# Redesigning a minibinder against a putative pre-16S rRNA nuclease

The target is a putative pre-16S rRNA nuclease from Planctomycetia.

Target sequence: MSEPQQTLPSIGRLAGLDYGSARIGIAICDPSQTWISPLETYSRRNAKLDGEFFGRLVEEEALVGFVVGLPIHCDGKESQKSAEARSFGTWLTDLTGLPVVLFDERFTTSEARQLLAQHAGSGKKKRKKLDGLAAHLILSHFLDSSRQQLSQNDALDR

Starting binder, our first template: NKSKARIKIAIYFLKALKKGDKGFIEYLIKKIEKAVKKGNLILASLFFQLLEIAGDEYPLSKKEKNKLIKIIKRLFKEKQHDVAIEILDFLLN

Computed backbone of the complex, before any changes:
């Protein structure tokens, strides 16, 4: 049985989220989904304040969906962080009414994550920009998957 | 595939940043220009974000700034105004 495809609108701004228990790195794309920019790193507080932040983000950026990274271990083992990311994704859908895709990061190399972690101890400014890089990679990976499916459909039309 | 290539680019950048190798700045600018010319703006945005991170530690030379100005002018001509303004804002700050 094939899994249902996880899809988001192909037009409109999407936000890519690098989930963490203390911080969430955020990147956003333009409405045509062709350029990704870092937006900010959100320091988590409580459900009420977090809800106000993401609700405001949806309105201010006119978001049409979210991509949340699932930090599964390279050997496929579910982590506490991936379970938390799944719960966060459900909460975000309930809060915003927008579609949320949980995007599997199992094939992100542990080397890249270790290097990002090594730089996370530098300074607050550098750490915030590096959090945005992780969110960028999550969002760009999702968009590549969507563009590849679209390209295959176009080839079939010809 | 493309996801593996982007991860490899990020690994290369993070290693170069740790070593303090300034040569990667010109590499990033060349890659931004090439990606923009090919219309691969998602890839260009990755290289630009890496350049932004590097710019906090390594000021750009006048030659490097001039190369970015050429990219900005091309983006304006191609009606990619928001992208061009984002890169311009980086140069001004």
């Amino acid at each position: 049985m094939s899994e249902p495809q996880q899809t988001l609108p192909s037009i409109g701004r999407l936000a890519g989220l690098d989930y963490g228990s203390a911080r969430i790195g955020i990147a956003i794309c333009d409405p045509s989904q062709t350029w990704i920019s870092p937006l900010e790193t959100y320091s988590r507080r409580n459900a009420k304040l977090d809800g106000e932040f993401f609700g405001r983000l949806v309105e201010e950026e006119a978001l049409v969906g979210f991509v949340v990274g699932l930090p599964i271990h390279c050997d496929g083992k579910e982590s506490q962080k991936s379970a938390e990311a799944r719960s966060f994704g459900t909460w975000l859908t309930d809060l915003t009414g927008l579609p949320v895709v949980l995007f599997d990061e199992r094939f992100t190399t542990s080397e890249a994550r270790q290097l990002l972690a090594q730089h996370a101890g530098s300074g607050k400014k550098k750490r915030k920009k590096l959090d945005g890089l992780a969110a960028h990679l999550i969002l760009s990976h999702f968009l590549d998957s969507s563009r590849q499916q679209l390209s295959q459909n176009d080839a079939l039309d010809r | 595939n493309k996801s593996k290539a982007r991860i490899k680019i990020a690994i290369y950048f993070l290693k170069a940043l740790k070593k303090g190798d300034k040569g990667f700045i010109e590499y990033l600018i060349k890659k931004i220009e090439k990606a923009v010319k090919k219309g691969n703006l998602i890839l260009a945005s990755l290289f630009f974000q890496l350049l932004e991170i590097a710019g906090d530690e390594y000021p750009l030379s006048k030659k490097e700034k001039n190369k970015l100005i050429k990219i900005i002018k091309r983006l304006f001509k191609e009606k990619q105004h928001d992208v061009a303004i984002e890169i311009l804002d980086f140069l001004l700050n």

Nothing here has been measured in a lab: the structures are modelled, and each effect is called from how a structure prediction model rates the interface.

## 1. L14V/L50F

The first mutant carries two substitutions. Binder L14, on helix 1, touches target L115 and L116, and its backbone hydrogen-bonds to target H119. Binder L50, on helix 3, sits against target L133. One side chain shrinks, the other grows and becomes aromatic.

When L14V/L50F is applied, contact with the target should weaken. The template stays as it is. In the model, V14 keeps L115 but loses L116 and H119, while F50 still meets L133. The smaller valine probably covers less of the greasy surface, though the pair can't tell us which substitution matters more.

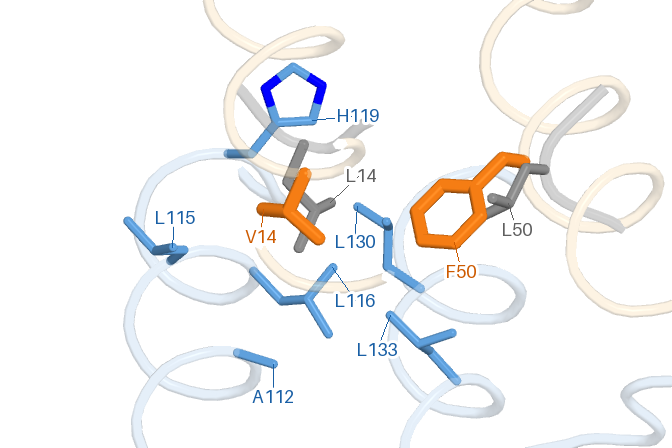
Close-up of L14V/L50F, old side chains gray, new ones orange and target residues blue, including L115, L116, H119 and L133. The close-ups each come from a single predicted structure, whose polar contacts are dashed; the text goes by what most predictions agree on, which may be fewer bonds.

## 2. L14V/L41Q

L14V returns, now with L41Q. Binder L41, on helix 3, rests against target T34 and W35. Glutamine is similar in length to leucine, but polar.

Change: L14V/L41Q. Effect on the binder's predicted hold on the target: much looser. We keep the template. The model no longer places this mutant reliably, so there are no new contacts to read. A polar side chain beside W35 is a plausible cost, but L14V is present too, and the two aren't separated.

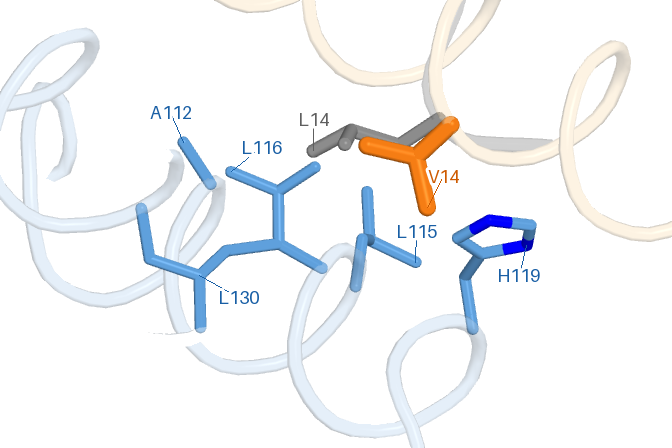
Close-up of L14V, with target residues L115, L116 and H119 among those drawn.

## 3. L17A

Now a single substitution. Binder L17, on helix 1, lies against target H119 and K126. Alanine keeps the nonpolar character and gives up most of the size. What would you guess?

Introduce L17A and what you get is a large predicted decline in binding. The template is unchanged. Again the model finds no dependable placement. With only one substitution, the effect belongs to position 17, and the likely reason is lost side-chain bulk against H119 and K126.

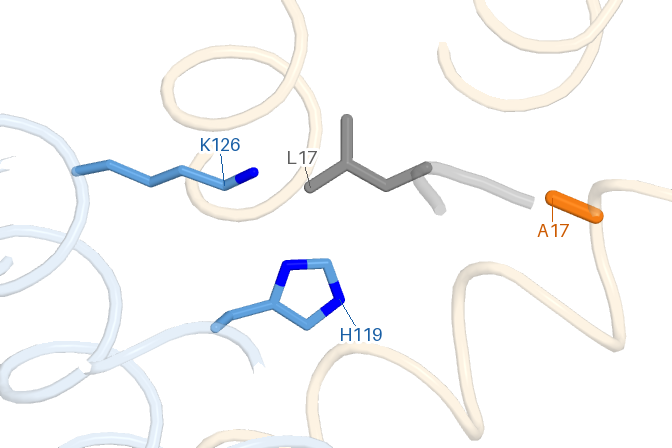
Close-up of L17A, with the mutant laid onto the earlier design's pose and target residues H119 and K126 drawn.

## 4. S45M/L46A

Two neighbors on helix 3 change together. Binder S45 touches target W35 and I36, and its side chain hydrogen-bonds to the backbone of I36. Binder L46 covers target H136 and L137. So a small polar residue becomes long and greasy, and a leucine is cut back.

When S45M/L46A is applied, contact with the target should weaken greatly, by prediction. The template stands. The binding pose is lost to the model, so we can't see what M45 or A46 would do. Losing the serine's hydrogen bond and losing the leucine's bulk are both reasonable suspects, and this mutant can't choose between them.

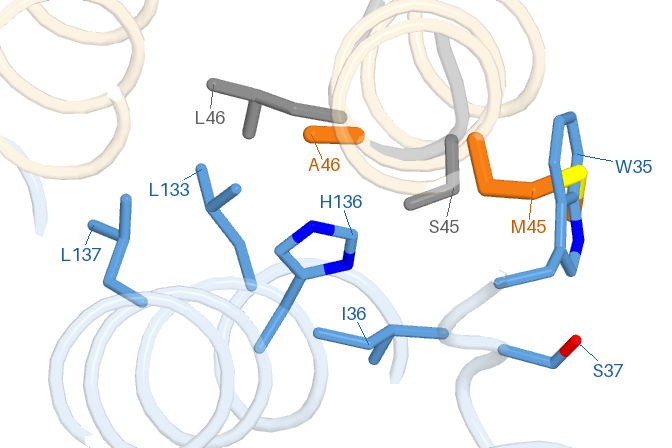
Close-up of S45M/L46A, with the mutant laid onto the earlier design's pose and target residues W35, I36, H136 and L137 among those drawn.

## 5. Q49H

Binder Q49, on helix 3, is busy. It touches target P38, L133 and H136, and its side chain hydrogen-bonds to H136 and to the backbone of G132. Histidine is also polar, but it brings an aromatic ring.

Change: Q49H. Effect on the binder's predicted hold on the target: tighter. Q49H is carried forward into the template. H49 keeps the three old neighbors, adds contact with K129 and G132, and its side chain now hydrogen-bonds to the backbone of K129. The ring probably suits this mixed surface by offering both a flat face and a polar edge.

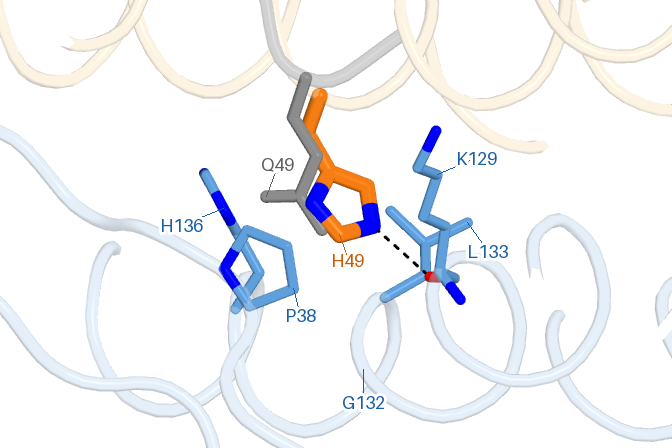
Close-up of Q49H, with target residues P38, K129, G132, L133 and H136.

## 6. E86N

We move to helix 5. Binder E86 hydrogen-bonds to target W35 and S37. Asparagine is shorter and carries no charge.

Introduce E86N and what you get is essentially no predicted shift in binding. The template keeps E86. N86 makes only slight contact with W35 and S37, without the hydrogen bonds. This suggests that those bonds add little to the predicted binding.

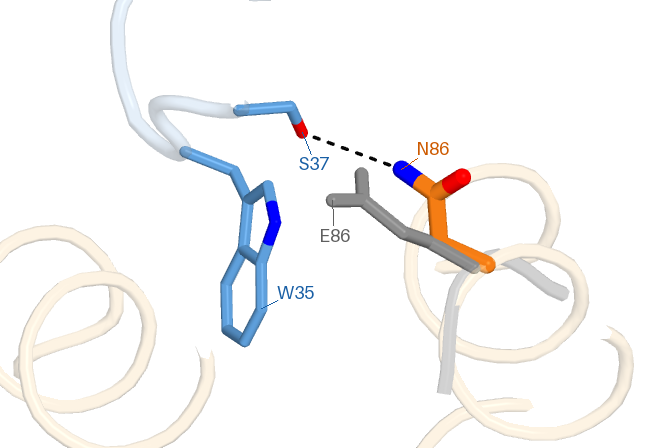
Close-up of E86N, with target residues W35 and S37.

## 7. I42L/L46F

Back to helix 3. Binder I42 touches target T34, S140 and L143, and shares a backbone-to-backbone hydrogen bond with T34. Binder L46 lies on H136 and L137, with a backbone hydrogen bond to H136. One substitution reshapes a greasy side chain, and the other makes one larger and aromatic.

When I42L/L46F is applied, contact with the target should strengthen. Both substitutions join Q49H in the template. L42 keeps the T34 backbone bond and reaches I36 and L143. F46 stays on H136 and L137, though the backbone bond to H136 is gone. Added aromatic surface may help at 46, but the gain belongs to the pair.

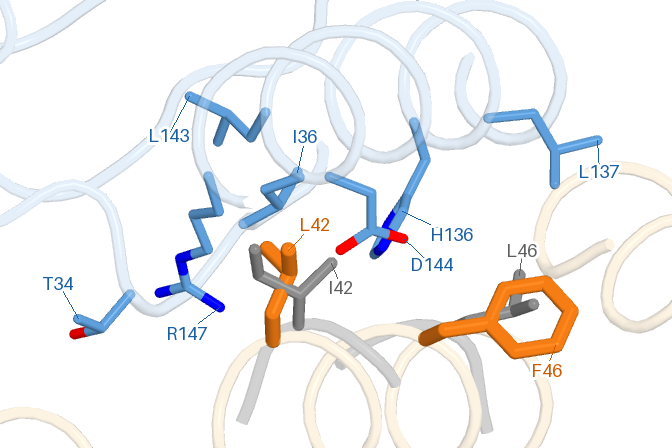
Close-up of I42L/L46F, with target residues T34, I36, H136, L137 and L143 among those drawn.

## 8. I7V

Binder I7, on helix 1, touches target F107 and H141 in the current template. Valine is the same kind of side chain, one carbon smaller.

Change: I7V. Effect on the binder's predicted hold on the target: neither tighter nor looser. I7 stays. V7 keeps F107 and lets go of H141, so that second contact probably counts for little.

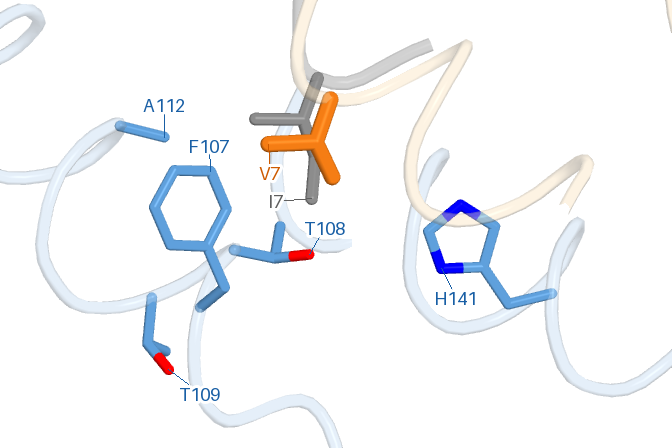
Close-up of I7V, with target residues F107 and H141 among those drawn.

## 9. A10L

Binder A10, on helix 1, has no consistent contact with the target. Leucine offers far more greasy surface. Is that free binding?

Introduce A10L and what you get is about the same predicted binding. The template keeps A10. L10 only grazes A112, L116, L133 and L137. Meanwhile H49 loses its bond to the K129 backbone and E57 loses contact with K126, which may offset any benefit.

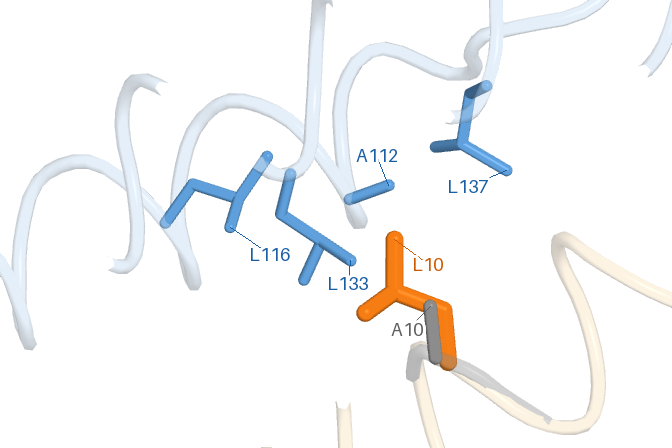
Close-up of A10L, with target residues A112, L116, L133 and L137.

## 10. I7S/L42T

Two greasy residues turn small and polar. Binder I7 touches target F107 and H141. Binder L42 touches I36 and L143, and holds the backbone bond with T34.

When I7S/L42T is applied, contact with the target should weaken, the model suggests. Neither substitution is kept. T42 is far from idle: it retains the T34 backbone bond, and its side chain adds hydrogen bonds to R147 and the T34 backbone. But I36 and L143 are lost, and S7 makes only faint contacts. The extra polar bonds apparently don't repay the lost greasy contact.

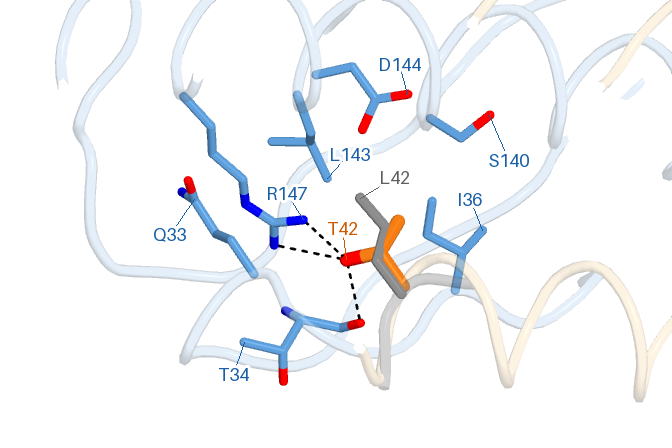
Close-up of L42T, with target residues T34, I36, S140, L143 and R147 among those drawn.

## 11. L42P/E86F

Position 42 again, now to proline, while E86, bonded to target W35 and S37, becomes phenylalanine.

Change: L42P/E86F. Effect on the binder's predicted hold on the target: much looser. The template holds. F86 does lie against W35 and S37, and nearby I87 gains W35. P42, however, keeps only T34, without the backbone bond. Proline fits poorly within helices and limits backbone hydrogen bonding, so it is the likelier culprit, though not an isolated one.

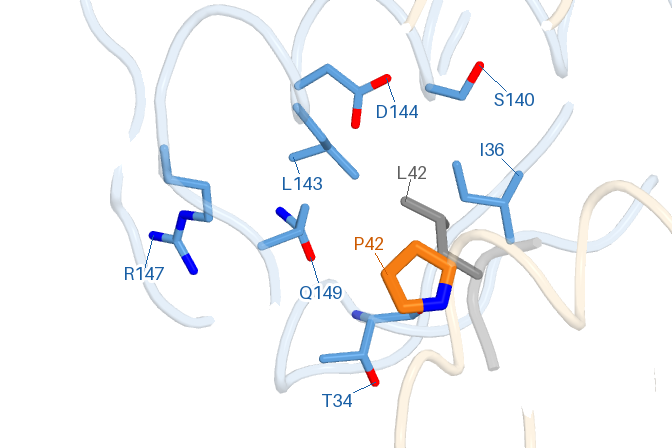
Close-up of L42P, with target residues T34, I36, S140 and L143 among those drawn.

## 12. L17T/E86H

Binder L17 still covers target H119 and K126, and E86 still bonds to W35 and S37. Threonine is smaller and more polar, while histidine swaps a negative charge for a ring.

Introduce L17T/E86H and what you get is a predicted decline in binding. Both are dropped. T17 just brushes H119, while H86 touches and hydrogen-bonds to W35 but loses S37. Lost greasy bulk at 17 is the probable reason, in line with L17A.

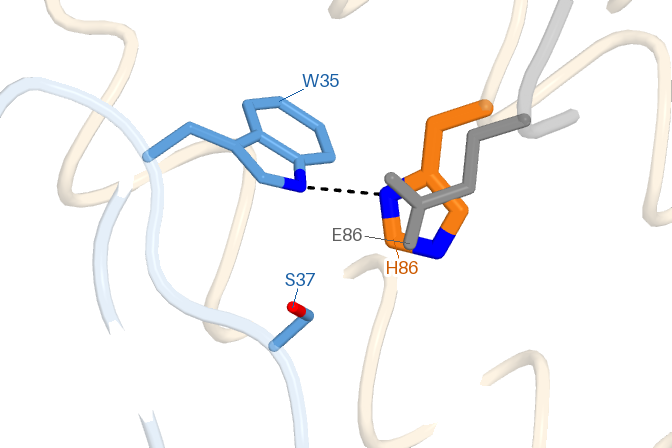
Close-up of E86H, with target residues W35 and S37.

## 13. L42I/A44M

L42I restores the starting residue at 42. Alongside it, binder A44, a small helix 3 residue against target W35, becomes the much longer methionine.

When L42I/A44M is applied, contact with the target should weaken greatly, according to the prediction. The template keeps L42 and A44. I42 holds the T34 backbone bond and touches T34, S140, L143 and R147; M44 still meets W35. Yet L41 loses W35, and L14 loses H119. Methionine may be too bulky there, but the contacts don't settle it.

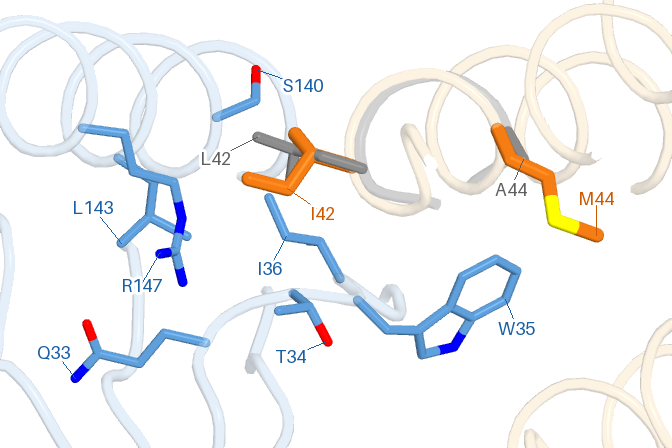
Close-up of L42I/A44M, with target residues T34, W35, S140, L143 and R147 among those drawn.

## 14. S45M/E52D

S45M comes back with a different partner. Binder S45 still touches W35 and I36 and bonds to the I36 backbone. Binder E52, also on helix 3, only skims target P38 and K129.

Change: S45M/E52D. Effect on the binder's predicted hold on the target: looser. The template stays. D52 gains a salt bridge to K129, but M45 touches only W35, with I36 and its hydrogen bond gone. That loss may outweigh the new salt bridge.

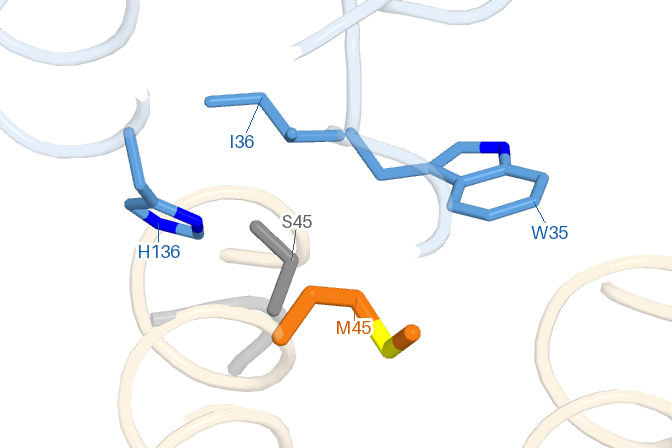
Close-up of S45M, with target residues W35, I36 and H136.

## 15. L17D

Last, position 17 alone. The leucine against H119 and K126 becomes aspartate, which is smaller and negatively charged. K126 is positive, so could the charge pay?

Introduce L17D and what you get is a large predicted decline in binding. L17 remains. D17 has slight contact with H119 and none with K126, so no salt bridge forms to make up for the lost greasy bulk.

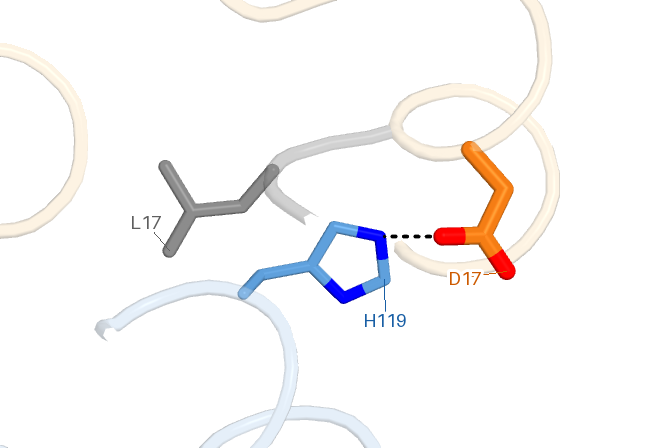
Close-up of L17D, with the old binder laid onto the new pose and target residue H119 drawn.

## The design we end with

The overall best is the template set at the seventh mutant, carrying Q49H, I42L and L46F. It is predicted to bind far better than the starting design.

Final binder: NKSKARIKIAIYFLKALKKGDKGFIEYLIKKIEKAVKKGNLLLASFFFHLLEIAGDEYPLSKKEKNKLIKIIKRLFKEKQHDVAIEILDFLLN

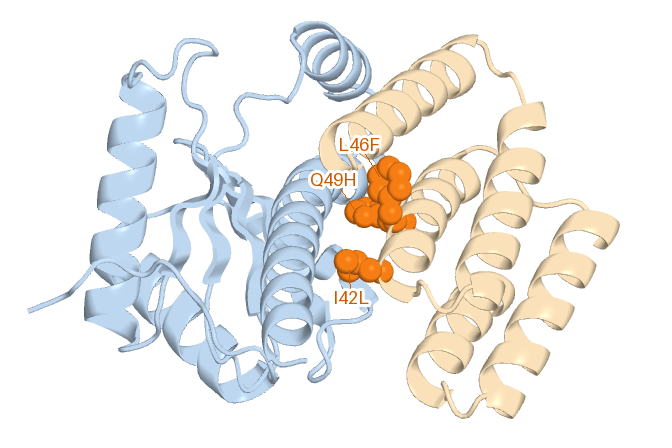
The whole final complex, target pale blue and binder pale orange, with the side chains that differ from the start as orange spheres.

## What this target wants from a binder

The predictions favor a greasy core flanked by well-placed polar contacts. The clearest lesson is position 17: leucine against H119 and K126. Alanine and aspartate each fail badly alone, and threonine fails in a pair, so size and greasiness both seem to matter.

Position 42 favors a greasy side chain that keeps the T34 backbone bond. Leucine is in the best design, while threonine and proline sit in weaker pairs. Position 46 seems to accept phenylalanine over H136 and L137, but it was never tested alone. Position 49 favors histidine, the one gain pinned to a single substitution.

Around W35, the predictions lean toward L41, a small A44, and S45 with its bond to the I36 backbone; their replacements all came in losing pairs, so hold this loosely. Positions 7 and 86 tolerate I7V and E86N, and filling position 10 brings nothing.

What to avoid, then, is trimming or charging position 17, putting proline at 42, and counting on a new polar contact to repay lost greasy surface.